The target is a YlbF family regulator from Anaerostipes sp. 992a.

Target sequence, possibly one domain of the protein: MTHRLIDSIKQSDYYRDYQECLKALKKKKDVYERFNQFRRQYYALTKDGQENFSEIEKLQQEYHALLVDTDVVEFMDAEDKVCAVMKDMYDTIAEGLEFDMDFMEG

Starting nanobody, numbered sequentially along the chain: QVQLVESGGGLVQPGGRLRLSCAASGFTFSLTAMQWYRQSPGTERELVAAIRIDSGSTDYGDSVKGRFTISRDNAKTTVYLEMNSLKPEDTATYYCSAFTRTLAYWGRGTQVTVSS

A model of the two together, with the target as the first chain:
């Protein structure tokens, strides 16, 4: 069942756009490496609901030139859309099952 | 493109009330924690209120707890700050913020002035 759900996401227009944006970003090797550096730091500051707002502001000011790069902006938008689709699927499954494990057979 | 547009600020007397709104667009609002910050001249920016995704769990700065209420409307992609029992110390520029999966955004701010 999980593989069929993954295959459905992979066939979507959202996932195709994500992959195209990722490919375009990876062509700019130095930009891609700096983006990964930024994302590791951003993730560390935002995971588990931490209140690191001033540190996040400083981080984003440091990386400002990267964060306005067209390929970076387009990739971030494409990734957000795929994640929104994933959240919607998750919420629909959880709502429909009402704490029933039958969703695993579906 | 992400846009956060604050409104509802103004001049109010001590003990008064105001309601701030932040209209949001350009990101997945229902997956994003939203916050209000404020800043007065000569001070550091401080967190006023935060509201999390899904459950609407909220946090408040100590100086506003019990007087301010943050809420959100996912259908309108809008976050609100209800401000009651306003004091001169609440005078500041109030900023809406959105922490997406990859980036934090701030609006341009709306001025709140509490004076007699």
């Amino acid at each position: 069942m999980t593989h069929r759900l993954i295959d459905s996401i992979k066939q979507s227009d959202y996932y195709r756009d994500y992959q195209e944006c990722l490919k375009a970003l990876k062509k700019k090797k130095d930009v891609y490496e700096r983006f990964n550096q930024f994302r590791r730091q951003y993730y560390a500051l935002t995971k588990d609901g931490q209140e690191n707002f001033s540190e996040i502001e400083k981080l984003q000011q440091e990386y400002h030139a990267l964060l306005v790069d067209t390929d970076v902006v387009e990739f971030m938008d494409a990734e957000d859309k795929v994640c929104a689709v994933m959240k919607d699927m998750y919420d629909t499954i959880a709502e429909g099952l009402e704490f029933d494990m039958d969703f695993m057979e579906g | 493109q992400v846009q956060l547009v604050e409104s509802g600020g103004g001049l109010v007397q001590p003990g008064g009330r105001l309601r701030l709104s932040c209209a949001a667009s350009g990101f997945t609002f229902s997956l994003t924690a939203m916050q209000w910050y404020r800043q007065s001249p000569g001070t550091e920016r401080e967190l006023v209120a935060a509201i999390r995704i899904d459950s609407g769990s909220t946090d408040y700065g100590d100086s506003v707890k019990g007087r301010f209420t943050i809420s959100r409307d996912n259908a309108k992609t809008t976050v609100y700050l209800e401000m009651n029992s306003l004091k001169p110390e609440d005078t500041a520029t109030y900023y809406c913020s959105a922490f997406t999966r990859t980036l934090a955004y701030w609006g341009r701010g709306t001025q709140v002035t509490v004076s007699s």

All structures and binding outcomes here come from computation, and none from measurement.

The first mutant carries F99H in the binder's CDR3, where F99 rests against the target's F53 and I56. It is predicted to bind worse than the starting design, which remains the baseline. No reliable complex emerges, so the new contacts are unknown. Histidine is smaller and more polar than phenylalanine, and probably makes a poorer partner for these hydrophobic side chains.

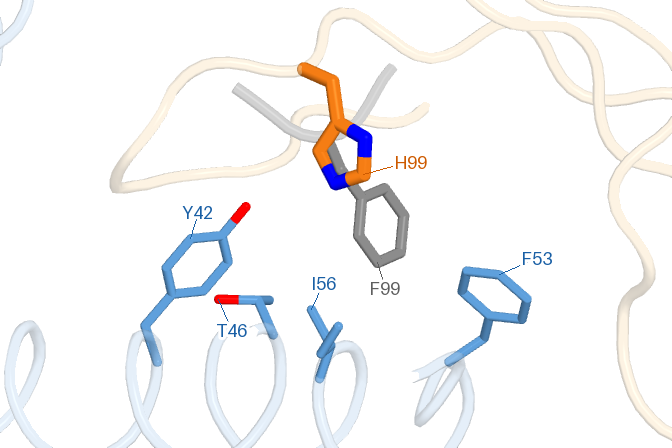
F99H is shown with target Y42, T46, F53 and I56, with the old side chain in gray, the new one in orange and target residues in blue. Dashes in these pictures mark polar contacts in a single prediction; the discussion ignores those that don't recur across predictions.

Next come F27Q in CDR1 and D59G in CDR2. F27 only grazes target D80, and D59 makes no lasting contact. This mutant ranks far higher and becomes the baseline. Q27 lies against target D77, while G59 stays out of contact. Elsewhere, binder F29 gains target D80 and A84, binder A33 gains target Q50, and binder F99 leaves target F53. Polar glutamine plausibly suits this acidic surface better than phenylalanine, but neither swap is tested alone.

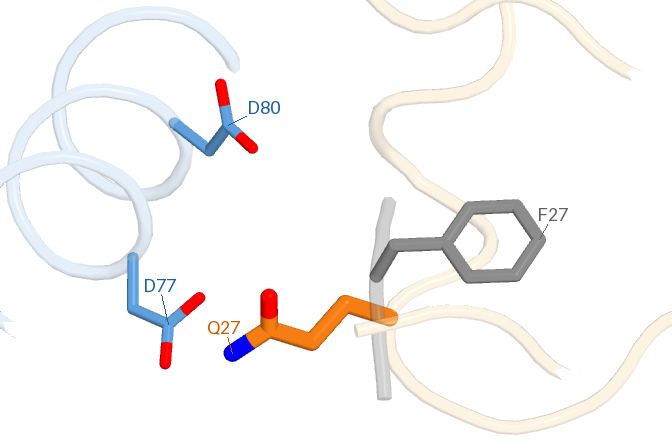
F27Q is shown with target D77 and D80.

On this baseline, D54W in CDR2 is paired with R101K in CDR3. D54 now forms a salt bridge with target K87, and R101 brushes target Y42, D80 and C83. The pair is predicted to bind worse. W54 leans on K87 without the charge pairing, K101 makes only glancing contacts, and binder F29 loses target D80. Giving up the salt bridge may cost something, though the lysine could also be responsible.

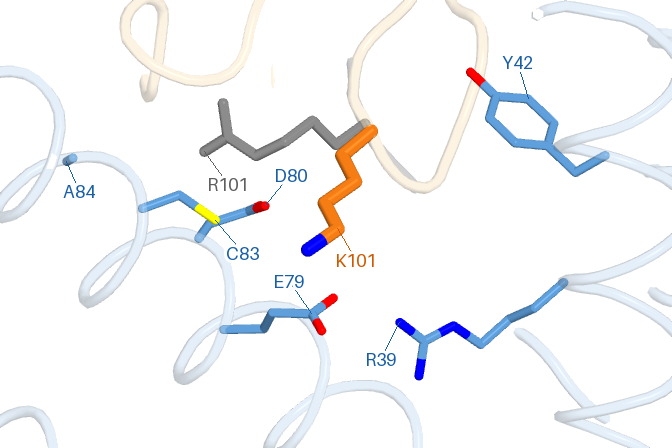
R101K is shown with target R39, Y42, E79, D80, C83 and A84.

Another mutant combines F29K in CDR1 with T100Y and A104L in CDR3. F29 covers target D80, K81 and A84, while the backbones of T100 and A104 hydrogen-bond to target Y42 and Q60, respectively. It ranks far lower, and the model cannot place it with confidence. Larger side chains may crowd those backbone bonds, and K29 would bring a positive charge near target K81, but these effects cannot be separated.

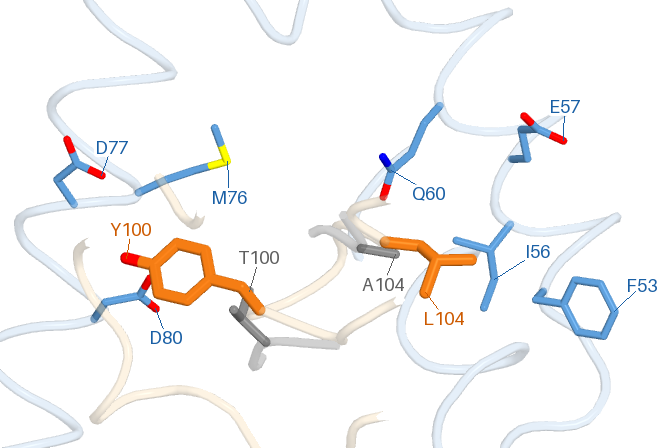
A104L and T100Y, laid onto the earlier design's pose, are shown with target F53, I56, E57, Q60, M76, D77 and D80.

I51N in CDR2 is then tried with T100I. Both original residues make backbone hydrogen bonds, I51 to target Q50 and T100 to target Y42. Predicted binding is far worse, with no dependable complex to inspect. Isoleucine keeps threonine's branching but replaces its hydroxyl with a hydrophobic group, which may be unwelcome near target D80. The asparagine could contribute too.

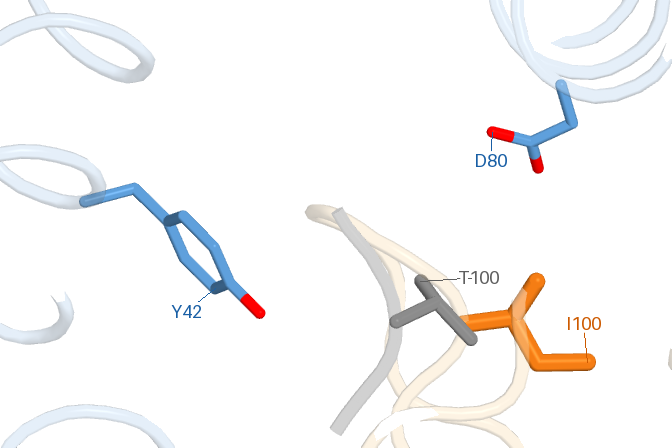
T100I is shown with target Y42 and D80.

I51V alone shortens the binder residue whose backbone bonds to target Q50. The ranking is essentially unchanged, and the baseline stays. V51 keeps the same bond, as one might expect for a main-chain contact that needs little from the side chain.

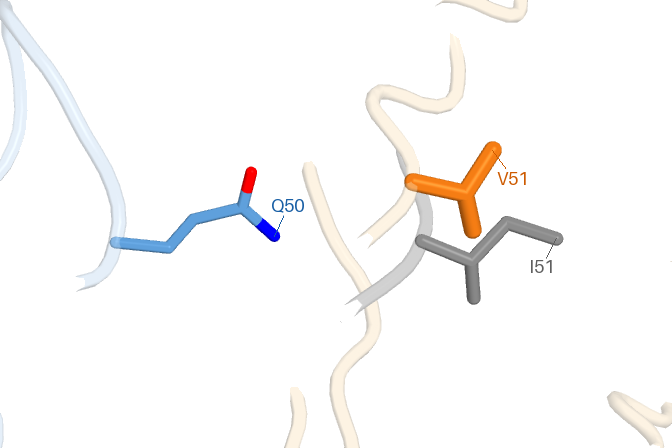
I51V is shown with target Q50.

The following mutant pairs F29T with I51Q, replacing the ring that lies over target D80, K81 and A84 and the residue bonded to target Q50. It ranks about level with the baseline, which is kept. T29 just reaches A84, and Q51 only skims Q50. Since contacts thin out at no clear cost, neither original side chain appears essential, unless the swaps offset each other.

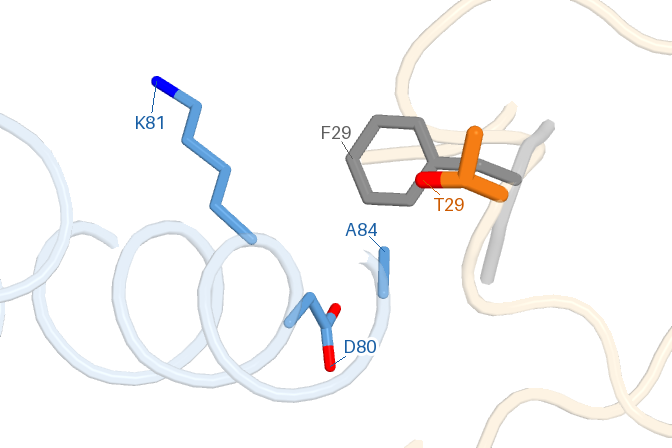
F29T is shown with target D80, K81 and A84.

S30R, R52F and F99G change all three CDRs together. S30 sits against target D80, R52 lightly touches the target stretch from T46 to Q50, and F99 now contacts target T46, Q50 and I56. The mutant is predicted to bind far worse and has no trustworthy docked structure. Glycine removes the ring at 99 and may loosen CDR3, although either bulky substitution could also interfere.

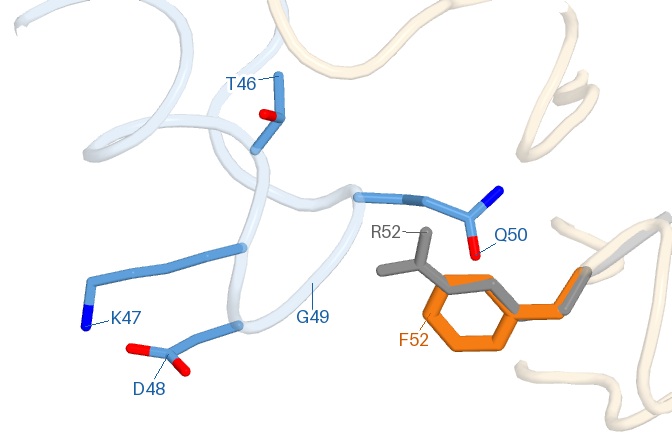
R52F, laid onto the earlier design's pose, is shown with target T46, K47, D48, G49 and Q50.

A33Y in CDR1 comes with L103V and A104G in CDR3. A33 touches target Q50, and A104 bonds to target Q60. L103 nestles among target F38, L67 and M76, with its backbone bonded to target Y42. This combination ranks far lower, and its placement is uncertain. Valine may be too short for that hydrophobic pocket, but crowding by tyrosine or added flexibility from glycine could matter as well.

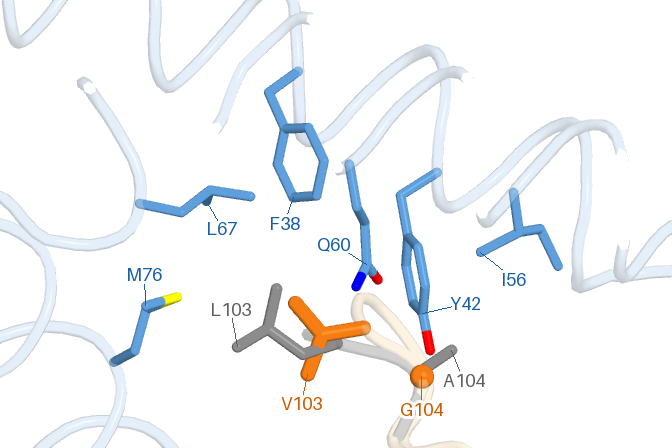
L103V and A104G, laid onto the earlier design's pose, are shown with target F38, Y42, I56, Q60, L67 and M76.

A104Y by itself puts a large ring on the binder residue whose backbone bonds to target Q60. The result is predicted to bind far worse. Y104 keeps that bond, adds one to target Y42, and presses against target F53, I56 and E57. Binder Q35 and F99 also gain target F53, but binder A33, M34 and Q35 all lose their hold on target Q50. The ring seems to win local contacts by disturbing the neighboring interface, so more contact need not mean a better design.

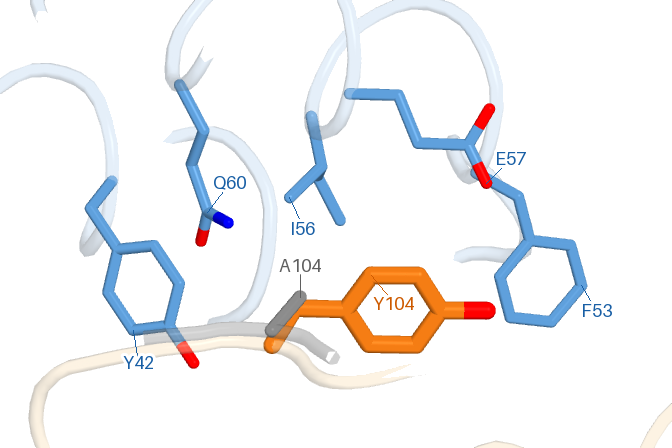
A104Y is shown with target Y42, F53, I56, E57 and Q60.

F99H returns, now alongside A104N. In the baseline, F99 meets target T46, Q50 and I56, and A104 bonds to target Q60. The mutant falls far lower in the ranking and yields no convincing complex. Histidine was already unfavorable alone in the starting design, and asparagine may add strain where alanine fits comfortably.

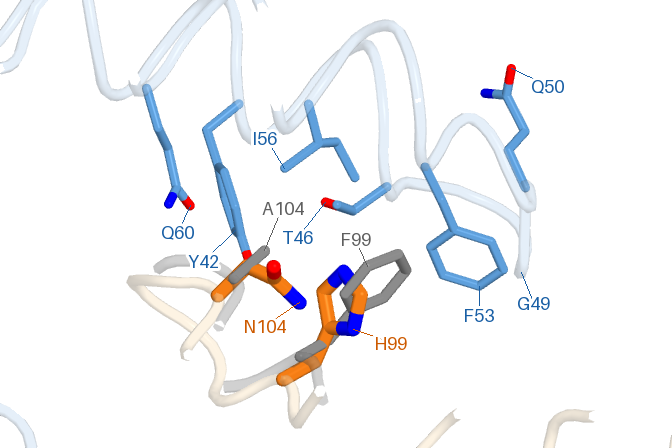
F99H and A104N are shown with target Y42, T46, G49, Q50, F53, I56 and Q60.

L103N and A104T make adjacent CDR3 residues polar, replacing the leucine among target F38, L67 and M76 and the alanine bonded to target Q60. Binding is predicted to be far worse. The binder shifts: N103 loses the pocket and the bond to target Y42, bonding to Q60 instead, while T104 bonds to Q60 and touches target E57. Binder F29 and A33 lose their contacts, though others form at target F53 and G49. The new hydrogen bonds probably cannot make up for the lost hydrophobic anchor.

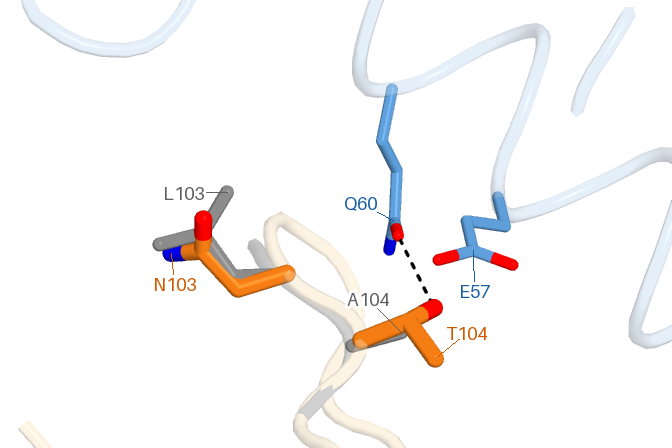
L103N and A104T are shown with target E57 and Q60, with the old binder laid onto the new pose.

F29A, R52Y and L103F are tested together. F29 lies over target D80, K81 and A84, R52 skirts target T46 to Q50, and L103 occupies the hydrophobic pocket. This mutant ranks far lower. A29 scarcely reaches A84, Y52 settles against target G49 and Q50, and binder M34 loses its bond to Q50. F103 keeps the Y42 bond and touches target Q60 and L67, but misses F38 and M76. The pocket may need leucine's shape as well as its hydrophobicity, though the other swaps cloud that inference.

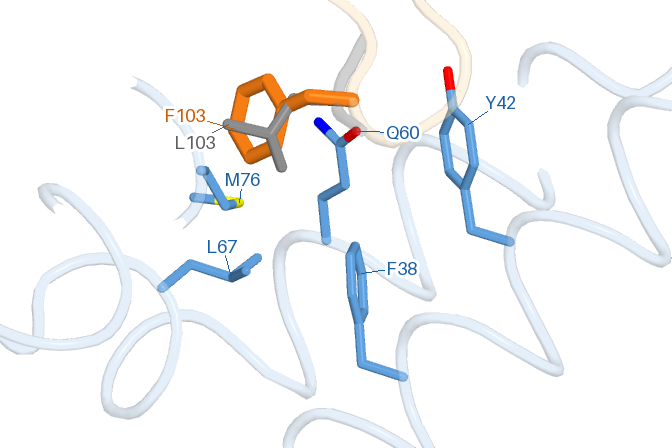
L103F is shown with target F38, Y42, Q60, L67 and M76.

T100S removes just a methyl group from the binder residue whose backbone bonds to target Y42. It is predicted to bind far worse, and the model finds no secure placement. The backbone bond alone does not explain this. Given the mutants containing tyrosine or isoleucine here, threonine's particular mix of small size, branching and a hydroxyl may help hold CDR3 in shape.

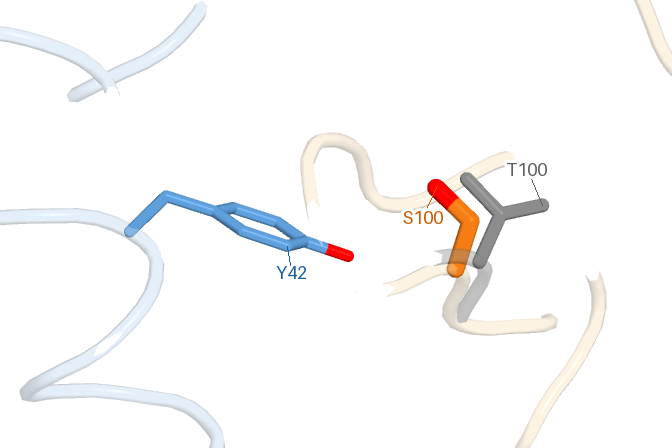
T100S, laid onto the earlier design's pose, is shown with target Y42.

R52S trims the long CDR2 side chain that brushes target T46 through Q50. The mutant ranks lower. S52 makes no persistent contact, and binder M34 loses its backbone bond to target Q50. Arginine's reach and charge may help steady this stretch of the target, even through light contact.

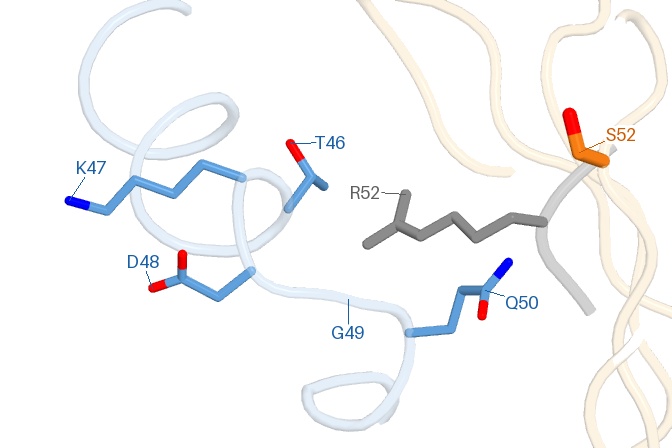
R52S is shown with target T46, K47, D48, G49 and Q50.

R101K now appears alone, at the binder position that grazes target Y42, D80 and C83. Its predicted binding is worse. K101 still brushes Y42 and C83 but no longer D80. Positive charge alone is apparently not enough here, and this swap could account for the earlier decline when it accompanied D54W.

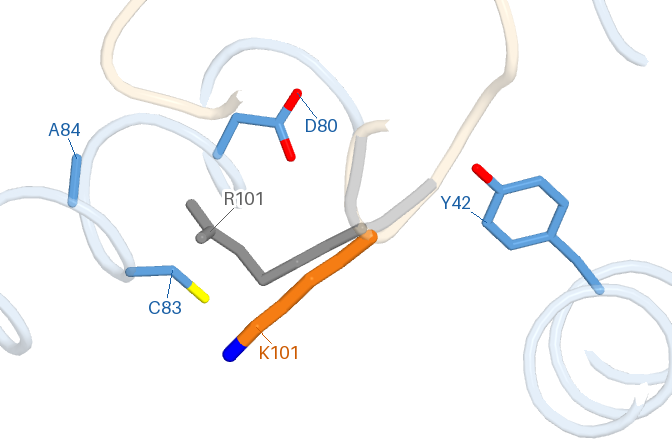
R101K is shown with target Y42, D80, C83 and A84.

R101H replaces the same arginine, with its faint contacts to target Y42, D80 and C83, by a compact ring. This mutant is predicted to bind better and becomes the baseline. H101 rests on C83 and bonds to D80 through its backbone. Binder T100 and T102 also gain hydrogen bonds to D80, and T102 meets target E79, while binder F29 lets go of D80. The shorter side chain likely lets CDR3 sit closer to this helix than arginine or lysine does.

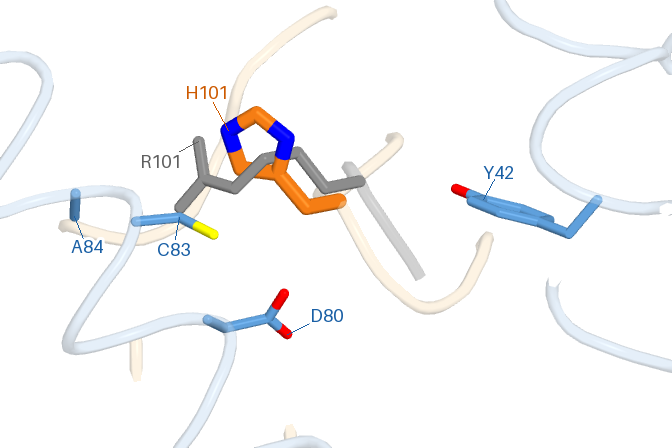
R101H is shown with target Y42, D80, C83 and A84.

With H101 in place, I51L in CDR2 joins S97V and F99Y in CDR3. I51 bonds through its backbone to target Q50, S97 has no regular contact, and F99 touches target T46, Q50 and I56. The mutant ranks higher, and all three swaps are kept. L51 loses contact, V97 meets target F53, and Y99 lies against target E51 and I56. Binder Q35 bonds to the backbone of E51 and binder R52 forms a salt bridge with it, while binder A33 and M34 release Q50 and F29 leaves target K81. Added hydrophobic contact and a new grip on the target loop plausibly help, but no single swap can be credited.

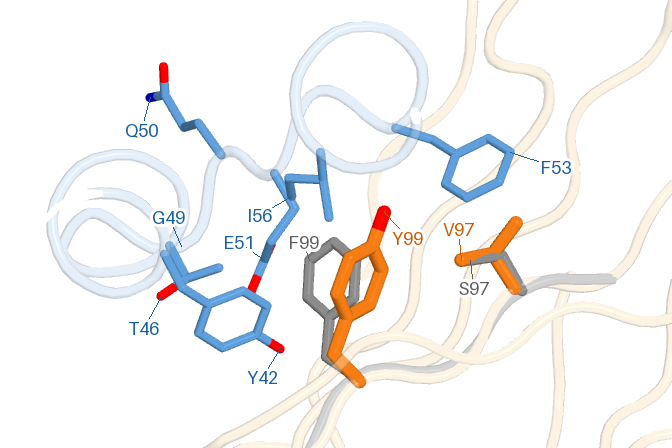
F99Y and S97V are shown with target Y42, T46, G49, Q50, E51, F53 and I56.

This is the best design overall, carrying F27Q, I51L, D59G, S97V, F99Y and R101H. It is predicted to bind far better than the starting nanobody, with a confidently modelled interface.

Final sequence: QVQLVESGGGLVQPGGRLRLSCAASGQTFSLTAMQWYRQSPGTERELVAALRIDSGSTGYGDSVKGRFTISRDNAKTTVYLEMNSLKPEDTATYYCVAYTHTLAYWGRGTQVTVSS

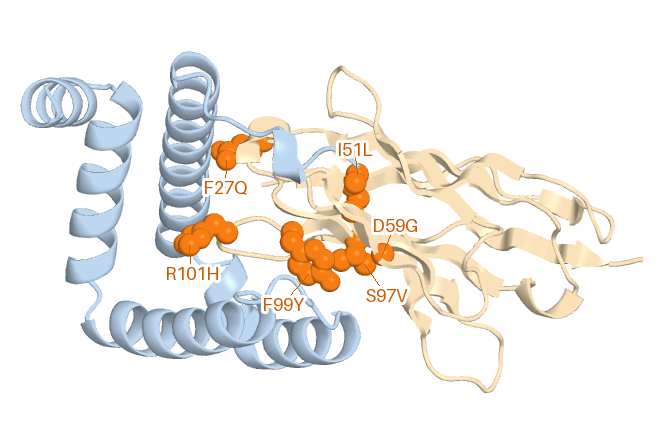
The whole final complex is shown with the target in pale blue, the binder in pale orange and the side chains that differ from the start as orange spheres.

Against this target, the predictions favor an interface centered on CDR3. Binder position 103 suits a leucine reaching target F38, L67 and M76, flanked by backbone bonds from 100 and 103 to target Y42 and from 104 to target Q60. Threonine is preferred at 100, small alanine at 104, and histidine at 101, where residues 100 to 102 can all bond to target D80.

Around target F53 and I56, the favored design offers valine at 97 and a large aromatic residue at 99, supported by framework Y37, R45 and W106. Binder R45 and R52 pair with target E57 and E51, and polar Q27 meets target D77. Positions 29 and 51 appear more forgiving.

The predictions argue against histidine at 99, serine at 52 or 100, lysine at 101 and tyrosine at 104. They also discourage replacing L103, although that evidence comes only from combined swaps.